Our target is the bacterial acyl-CoA thioesterase YbgC.

Target sequence: MRYAETDQMGVVYHSNYIIYFEIGRTEAMRSLGSAYARLEERGLVLAITEVGAKYHAPARYDDVLTVRTWLRELTKARLRFEYEIMCNGQRLCSGFTVLAFLDRAAGMRPVRCPDDVEKLMLPTVEPK

Starting minibinder: SLEMEFKLRGSRALAAVALHSDEIEELQEEVRRGGDRPRKVRRVVEHDGRRYRVVVEKRIEGDRIIIRVEIEDEDGEELEMVFFYRRR

Here is the predicted structure of the unmutated complex.
């Protein structure tokens, strides 16, 4: 089904970039290996509380896109990832997501980042 | 520092399939096991009632590990994603 692709070209552009952000974030977390597994073992999930994007230039369908993802901030309450999407050296989109730690067993109640996860992740933070 | 870069070409709809399919995630994890050993897995994956041909490949090039994910749907639409990691 292609309702969003056929209805509004601007909407399609923004929708695409959020998906690419999530792919980049997922791969970044996967590269940390045990940090993500430990969250799951504890019954914790990461949930987006805020997302934003700036659209700098259009992308063509056949373009090869480069997606860059950074972990910019980590606190006991939140993660902040930032993103850039590039084509041929040109920035097409920049954005961010903020995520919270939620406890599945406690009705998705916000919780603090576990100490062992924090130890694995904090050294990898790249502040701007 | 946690920095991830990947290149992508192809269908937005297939990017969503790659993101949301547990089977494709499992294939990527299977290929990533074994450290620096090259590996390639092909599988037909079913997602939301549709079938996809999926190839996940790990290659070693110099000091980089490269993970390639290719997806083709029944209509011939394709997606290619390439992730780059440093060895060790």
């Amino acid at each position: 089904m292609r309702y969003a692709e056929t209805d509004q070209m601007g909407v399609v552009y923004h929708s695409n970039y959020i998906i690419y952000f999530e792919i980049g974030r997922t791969e970044a977390m996967r590269s940390l290996g045990s940090a993500y597994a430990r969250l799951e073992e504890r019954g914790l999930v990461l949930a987006i509380t805020e997302v934003g994007a700036k659209y700098h230039a259009p992308a063509r369908y056949d373009d090869v896109l480069t997606v860059r993802t950074w972990l910019r901030e980590l606190t006991k309450a939140r993660l902040r990832f930032e993103y850039e999407i590039m084509c041929n050296g040109q920035r097409l989109c920049s954005g961010f997501t903020v995520l919270a730690f939620l406890d599945r067993a406690a009705g998705m109640r916000p919780v603090r980042c576990p100490d062992d996860v924090e130890k694995l992740m904090l050294p990898t933070v790249e502040p701007k | 520092s946690l920095e991830m870069e990947f290149k992508l070409r192809g269908s937005r709809a297939l990017a969503a399939v790659a993101l949301h399919s547990d089977e494709i995630e499992e294939l990527q994890e299977e290929v990533r096991r074994g450290g620096d050993r090259p590996r390639k897995v092909r599988r037909v994956v079913e997602h939301d009632g549709r079938r996809y041909r999926v190839v996940v490949e790990k290659r070693i090039e110099g000091d980089r590990i490269i993970i390639r994910v290719e997806i083709e749907d029944e209509d011939g639409e394709e997606l290619e994603m390439v992730f780059f990691y440093r060895r060790r």

Every structure and every rise or fall in binding here is a computational prediction, with no measurement to confirm it.

We begin with E5W/F6M/A16L/R32N. The binder's Glu5 lies against the target's Thr66 and Arg68, and Phe6 against Ile23, Gly24 and Val67. Ala16 grazes target Ile19, and Arg32 forms a salt bridge with target Glu27. Computed binding goes down sharply, so the starting design remains our template, the best so far. Leu16 gains packing, but the salt bridge disappears, Trp5 leaves Arg68, and Met6 loses Gly24 and a backbone hydrogen bond to Val67. Any of these losses could contribute.

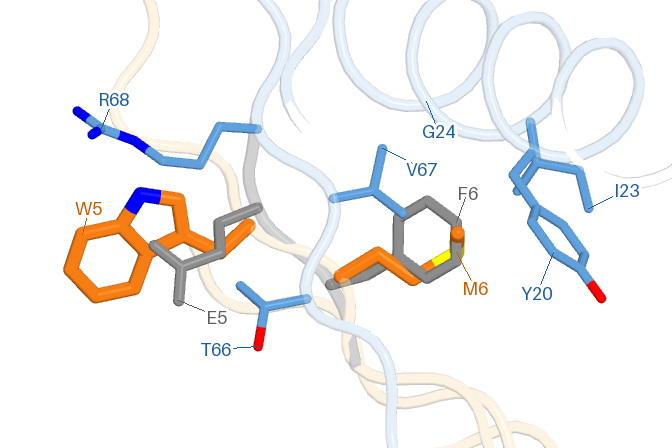
F6M and E5W near target Ile23, Thr66, Val67 and Arg68, with old side chains gray, new ones orange and target residues blue. Only one of the repeated predictions is pictured each time, with dashes for its possible hydrogen bonds; the text follows the consensus of the predictions, so the two can differ.

In R9D/F83N, Arg9 on the binder's first strand starts out touching target Val64, and Phe83 on its fifth strand covers target Ile23 and Glu27. This mutant ranks far lower and cannot be placed reliably. Lost hydrophobic cover may be responsible, or a new acid near target Asp62 and Asp63.

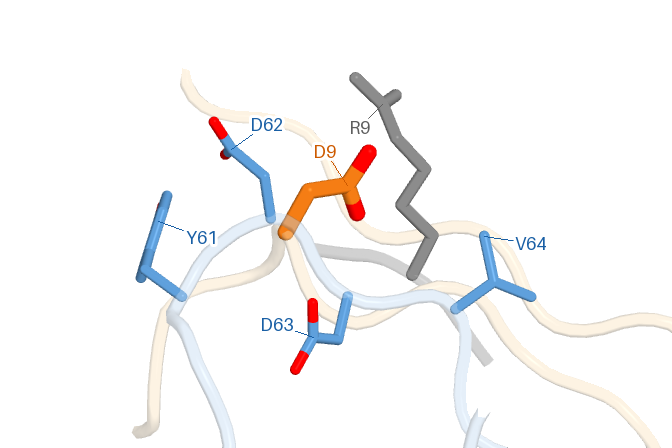
R9D overlaid on the template's pose, beside target Tyr61 through Val64.

A18K changes an alanine in the binder's first helix that has no regular partner. Predicted affinity is higher, and this becomes the template. Lys18 makes a salt bridge with target Glu27, the likely source of the gain. The binder's Gln28 also hydrogen-bonds to that glutamate, and its Glu29 pairs with target Arg30.

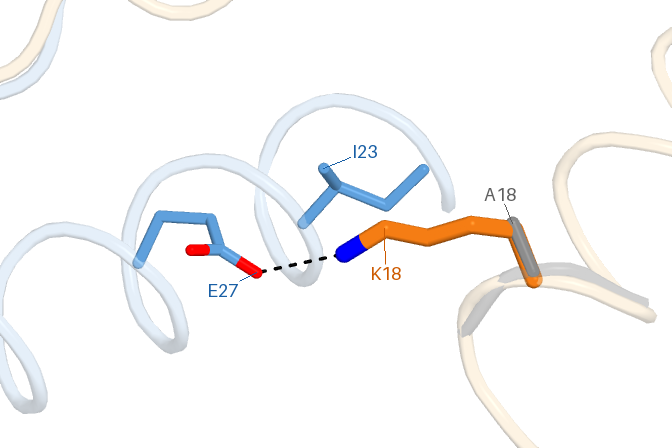
A18K with target Ile23 and Glu27.

Now take L2Y/A13I/L19Q/D73E. Leu2 nestles among the target's Ala28, Leu32, Leu71 and Thr124, and Leu19 rests on its Glu22 and Ile23. The binder's Ala13 and Asp73 have no steady contacts. The modelled interface deteriorates badly, leaving no dependable pose. Tyrosine may be too large for that hollow, or glutamine too polar for Ile23.

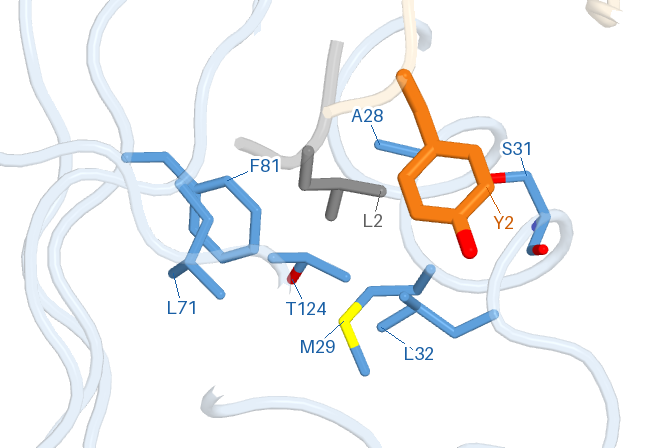
L2Y overlaid on the template's pose, among target Ala28, Leu32, Leu71 and Thr124.

R32H alters a second-helix arginine that, in this template, only brushes target Arg30. Computed binding is about the same, and the template stays. His32 and Gln28 of the binder both settle against Arg30, apparently to little benefit.

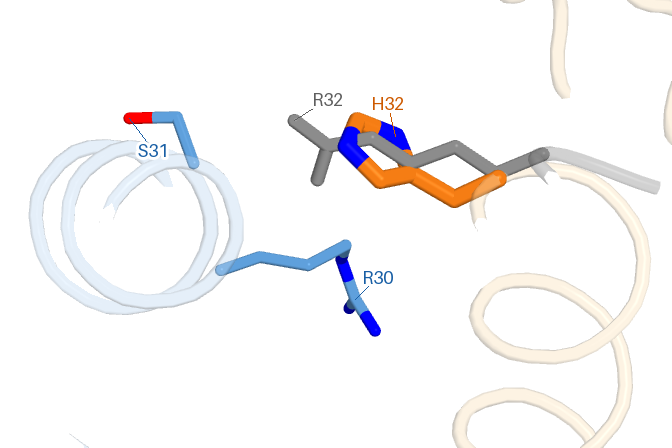
R32H beside target Arg30 and Ser31.

Next comes L2P/A16N/Q28M/Y85L. Leu2 fills the hollow by target Ala28, Ala16 skims target Ile19, and Gln28 and Tyr85 both hydrogen-bond to target Glu27. The mutant ranks higher, and all four mutations carry forward. Pro2 moves onto target Arg68 and Trp70, while the binder's Glu3 takes over Ala28 and Thr124 and bonds to the backbone of target Thr69. The other new side chains make only glancing contact, so the rearranged strand end is a plausible cause, though nothing isolates it.

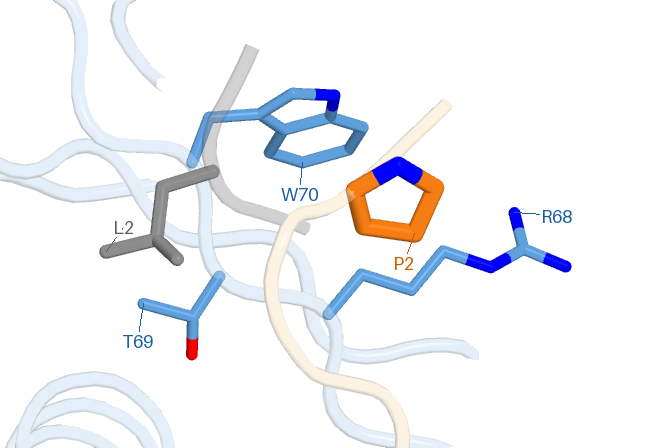
L2P by target Arg68 and Trp70, with the old binder overlaid on the new pose.

With M4V/L19D, we replace Met4, which spans target Gly24, Glu27 and Ala28, and Leu19, on target Glu22 and Ile23. Predicted affinity is much lower. The binder shifts, and Val4 pairs with the backbone of target Val67 instead of Thr69. Asp19 also puts a negative charge beside Glu22. Both the slippage and the repulsion probably hurt.

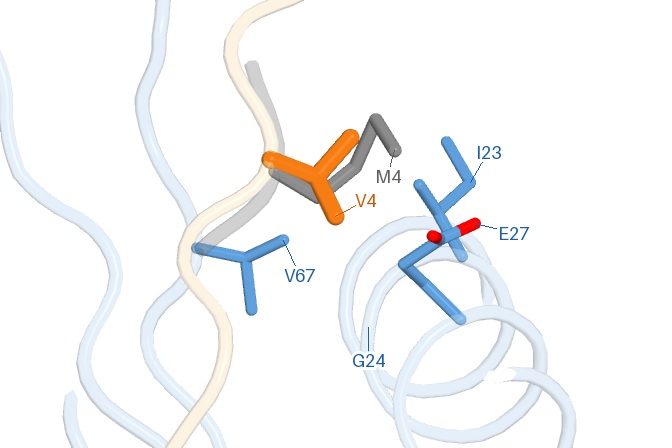
M4V near target Ile23, Glu27 and Val67, with the old binder overlaid on the new pose.

L85Y returns tyrosine to a position where leucine scarcely reaches target Ser31. The ranking hardly moves, so leucine stays. Tyr85 regains its hydrogen bond to target Glu27, which suggests that this bond is dispensable here.

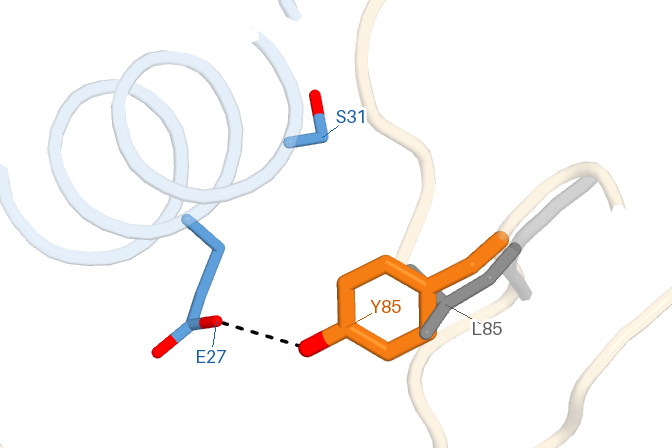
L85Y with target Glu27 and Ser31.

G76F concerns a fifth-strand glycine with no lasting target contact. Computed binding drops steeply. Phe76 finds no partner either, yet the pose shifts and the binder's Glu3 and Met4 lose their backbone bonds to target Thr69. Local contacts don't explain this; perhaps the binder's own fold needs glycine here.

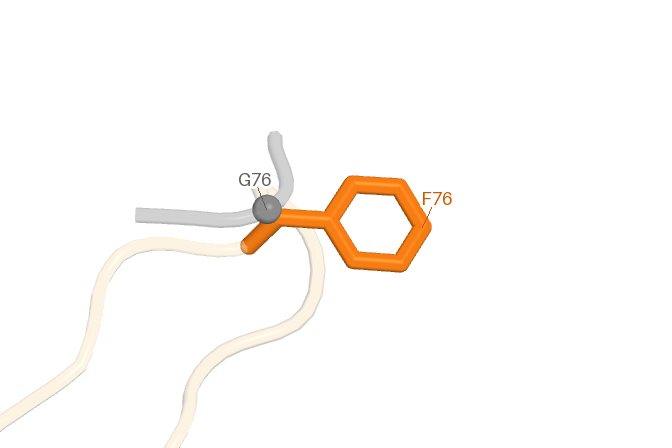
G76F, with no target residue near enough to draw.

Consider K7M/L8G/R9V/E77P. Lys7 hydrogen-bonds to target Thr66, Leu8 touches target Tyr20 and pairs with the Leu65 backbone, Arg9 meets target Val64, and Glu77 meets target Arg2. The mutant ranks far below the template, and its position is uncertain. Glycine may loosen the pairing strand, while proline could disrupt the fifth strand.

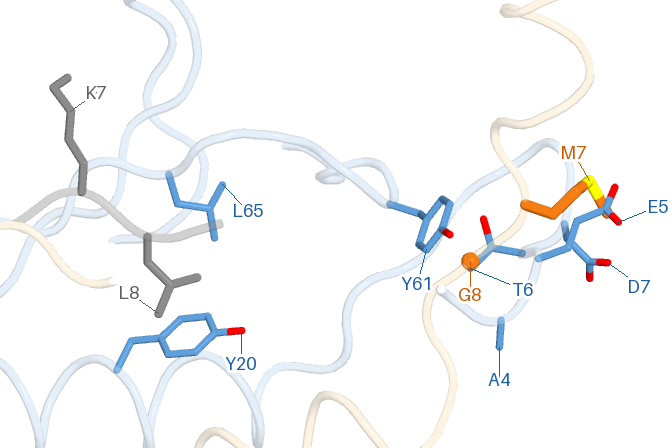
K7M and L8G overlaid on the template's pose, near target Tyr20, Tyr61 and Leu65.

In E3R/G10A/E29Q/L85V, Glu3 starts against target Ala28 and Thr124, and Glu29 pairs with target Arg30. Gly10 and Leu85 graze the target's Met1 and Ser31, respectively. The modelled interface deteriorates greatly. Arg3 keeps the old contacts, Ala10 adds a backbone bond to target Asp63, and Val85 remains marginal. Gln29 gives up the salt bridge, which may matter, but the contacts don't readily explain so large a fall.

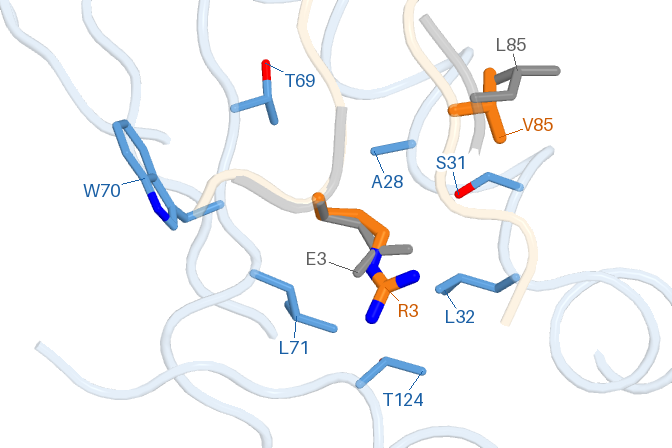
E3R and L85V near target Ala28, Ser31, Thr69 and Thr124.

K18E/F83E replaces Lys18, the partner of target Glu27, and Phe83, which lies over that glutamate and Ile23. Predicted affinity is far lower, and no convincing pose emerges. Both new acids would probably repel Glu27.

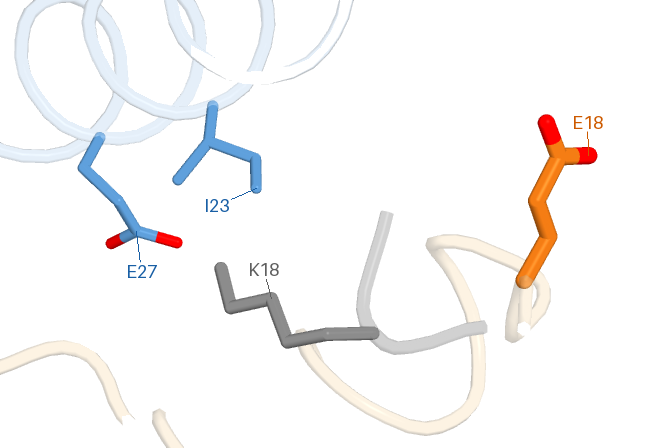
K18E overlaid on the template's pose, with target Ile23 and Glu27.

P2S/F83Q changes the same phenylalanine along with Pro2, which sits on target Arg68 and Trp70. Computed binding goes down a long way. Ser2 displaces the binder's Glu3 from target Ala28 and Thr69, while Gln83 loses Ile23 and hardly reaches Glu27. Every polar replacement of Phe83 accompanies a large loss, suggesting a need for hydrophobic cover, although none comes alone.

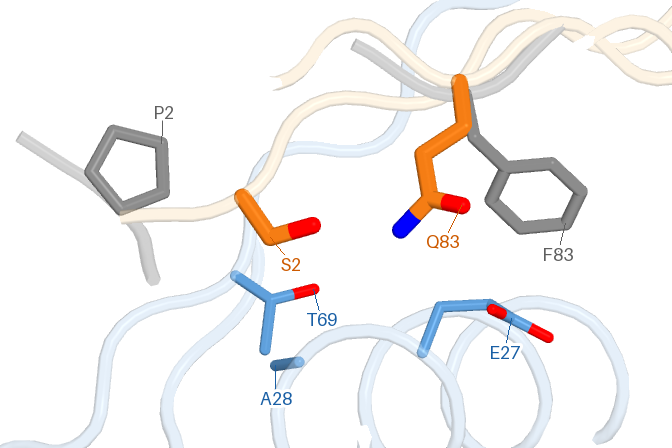
P2S and F83Q near target Glu27, Ala28 and Thr69, with the old binder overlaid on the new pose.

Now E3L/R12P. Glu3 lies against target Ala28 and Thr124, and Arg12, at the start of the first helix, hydrogen-bonds to target Asn16. The modelled interface improves, and both mutations enter the template. Leu3 keeps those contacts and adds target Leu32, while Pro12 nestles against target Val12, Asn16 and Tyr61. Nearby, the binder's Gly10 gains a backbone bond to Tyr61. Nonpolar side chains seem to suit both sites, but we cannot divide the credit.

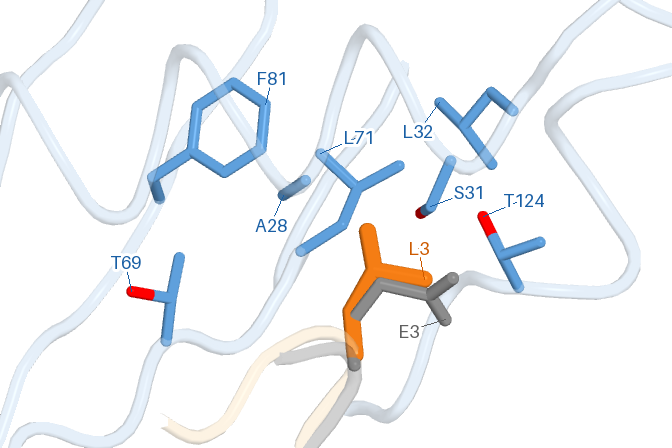
E3L among target Ala28, Leu32 and Thr124.

F6Y adds a hydroxyl to the ring lying on target Tyr20, Ile23, Gly24 and Val67. Predicted affinity is essentially unchanged, and Phe6 stays. Tyr6 retains most of the packing and hydrogen-bonds to the Tyr20 backbone, perhaps just repaying the cost of taking the hydroxyl out of water.

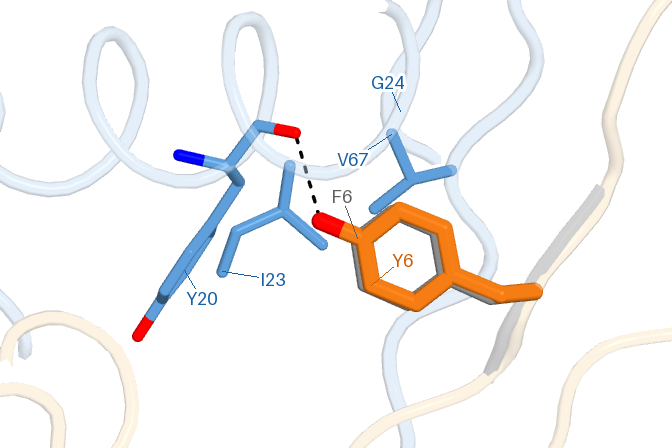
F6Y with target Tyr20, Ile23, Gly24 and Val67.

M28H swaps a second-helix methionine in faint contact with target Glu27 and Arg30. It ranks about level with the template, which is kept. His28 leans on Glu27, but the binder's Met4 and Glu29 each lose some packing, so the effects may cancel.

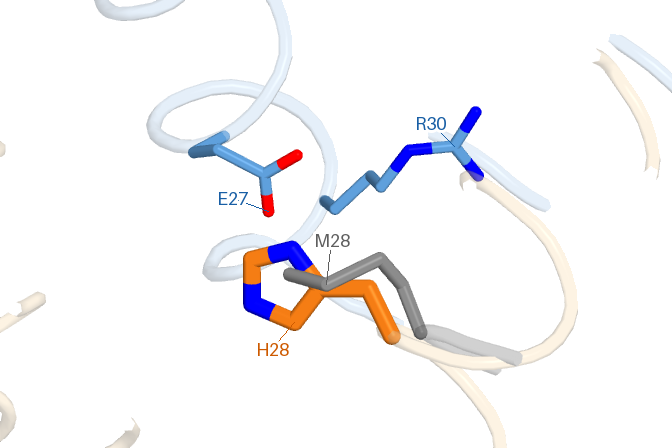
M28H beside target Glu27 and Arg30.

In M4F/L8P/L19F/M28R, Met4 begins on target Gly24, Glu27 and Ala28, Leu8 on target Tyr20 and Leu65, and Leu19 on target Glu22 and Ile23, with Met28 at the fringe. Computed binding falls heavily. Yet those packing contacts survive, and Arg28 forms a salt bridge with Glu27, albeit close to target Arg30. The contacts offer no clear explanation, though proline may strain the strand or the rings may crowd the interface.

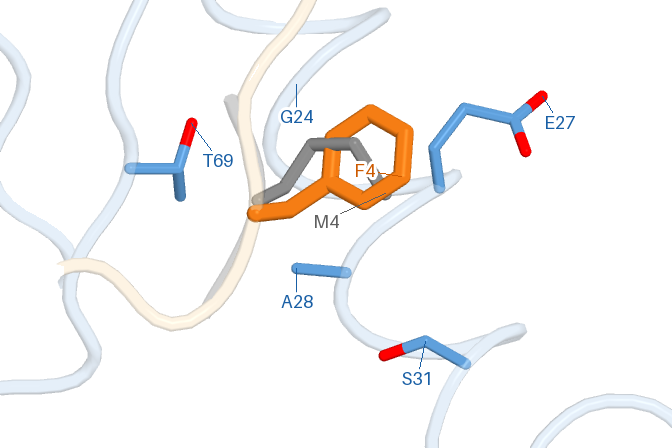
M4F near target Gly24, Glu27 and Ala28.

The best design overall is therefore L2P/E3L/R12P/A16N/A18K/Q28M/Y85L, with a predicted affinity far higher than that of the start.

Its sequence: SPLMEFKLRGSPALANVKLHSDEIEELMEEVRRGGDRPRKVRRVVEHDGRRYRVVVEKRIEGDRIIIRVEIEDEDGEELEMVFFLRRR

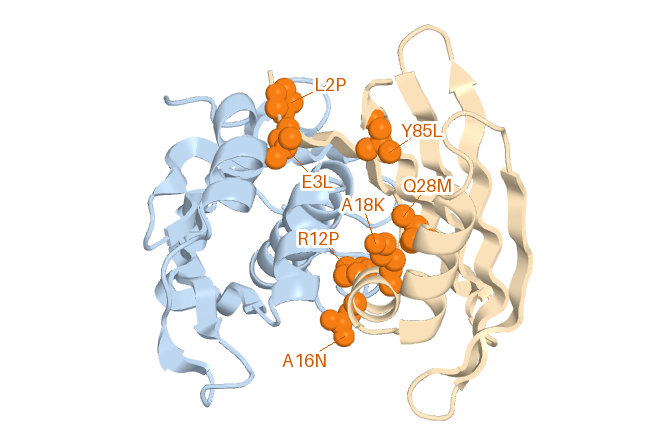
The whole final complex, with the target pale blue, the binder pale orange and side chains that differ from the start as orange spheres.

So what does YbgC want? The predictions favor a binder strand that pairs with the target's backbone at Leu65, Val67 and Thr69 and presents hydrophobic side chains: Leu3 toward target Ala28 and Leu32, Met4 across the target helix, phenylalanine or tyrosine at position 6, and Leu8 on target Tyr20. Pro2 and Pro12 flank this strand in the best design, though neither is tested alone.

They also favor covering target Ile23 with the binder's Leu19, Met81 and Phe83, and matching charges, with Lys18 against target Glu27 and, less certainly, Glu29 against target Arg30. Extra contacts from binder positions 28, 32 and 85 bring little. They disfavor phenylalanine in place of Gly76 and, judging from combined mutations, polar residues at binder positions 19 and 83, new acids facing target Glu22 or Glu27, and glycine or proline at position 8 of the pairing strand.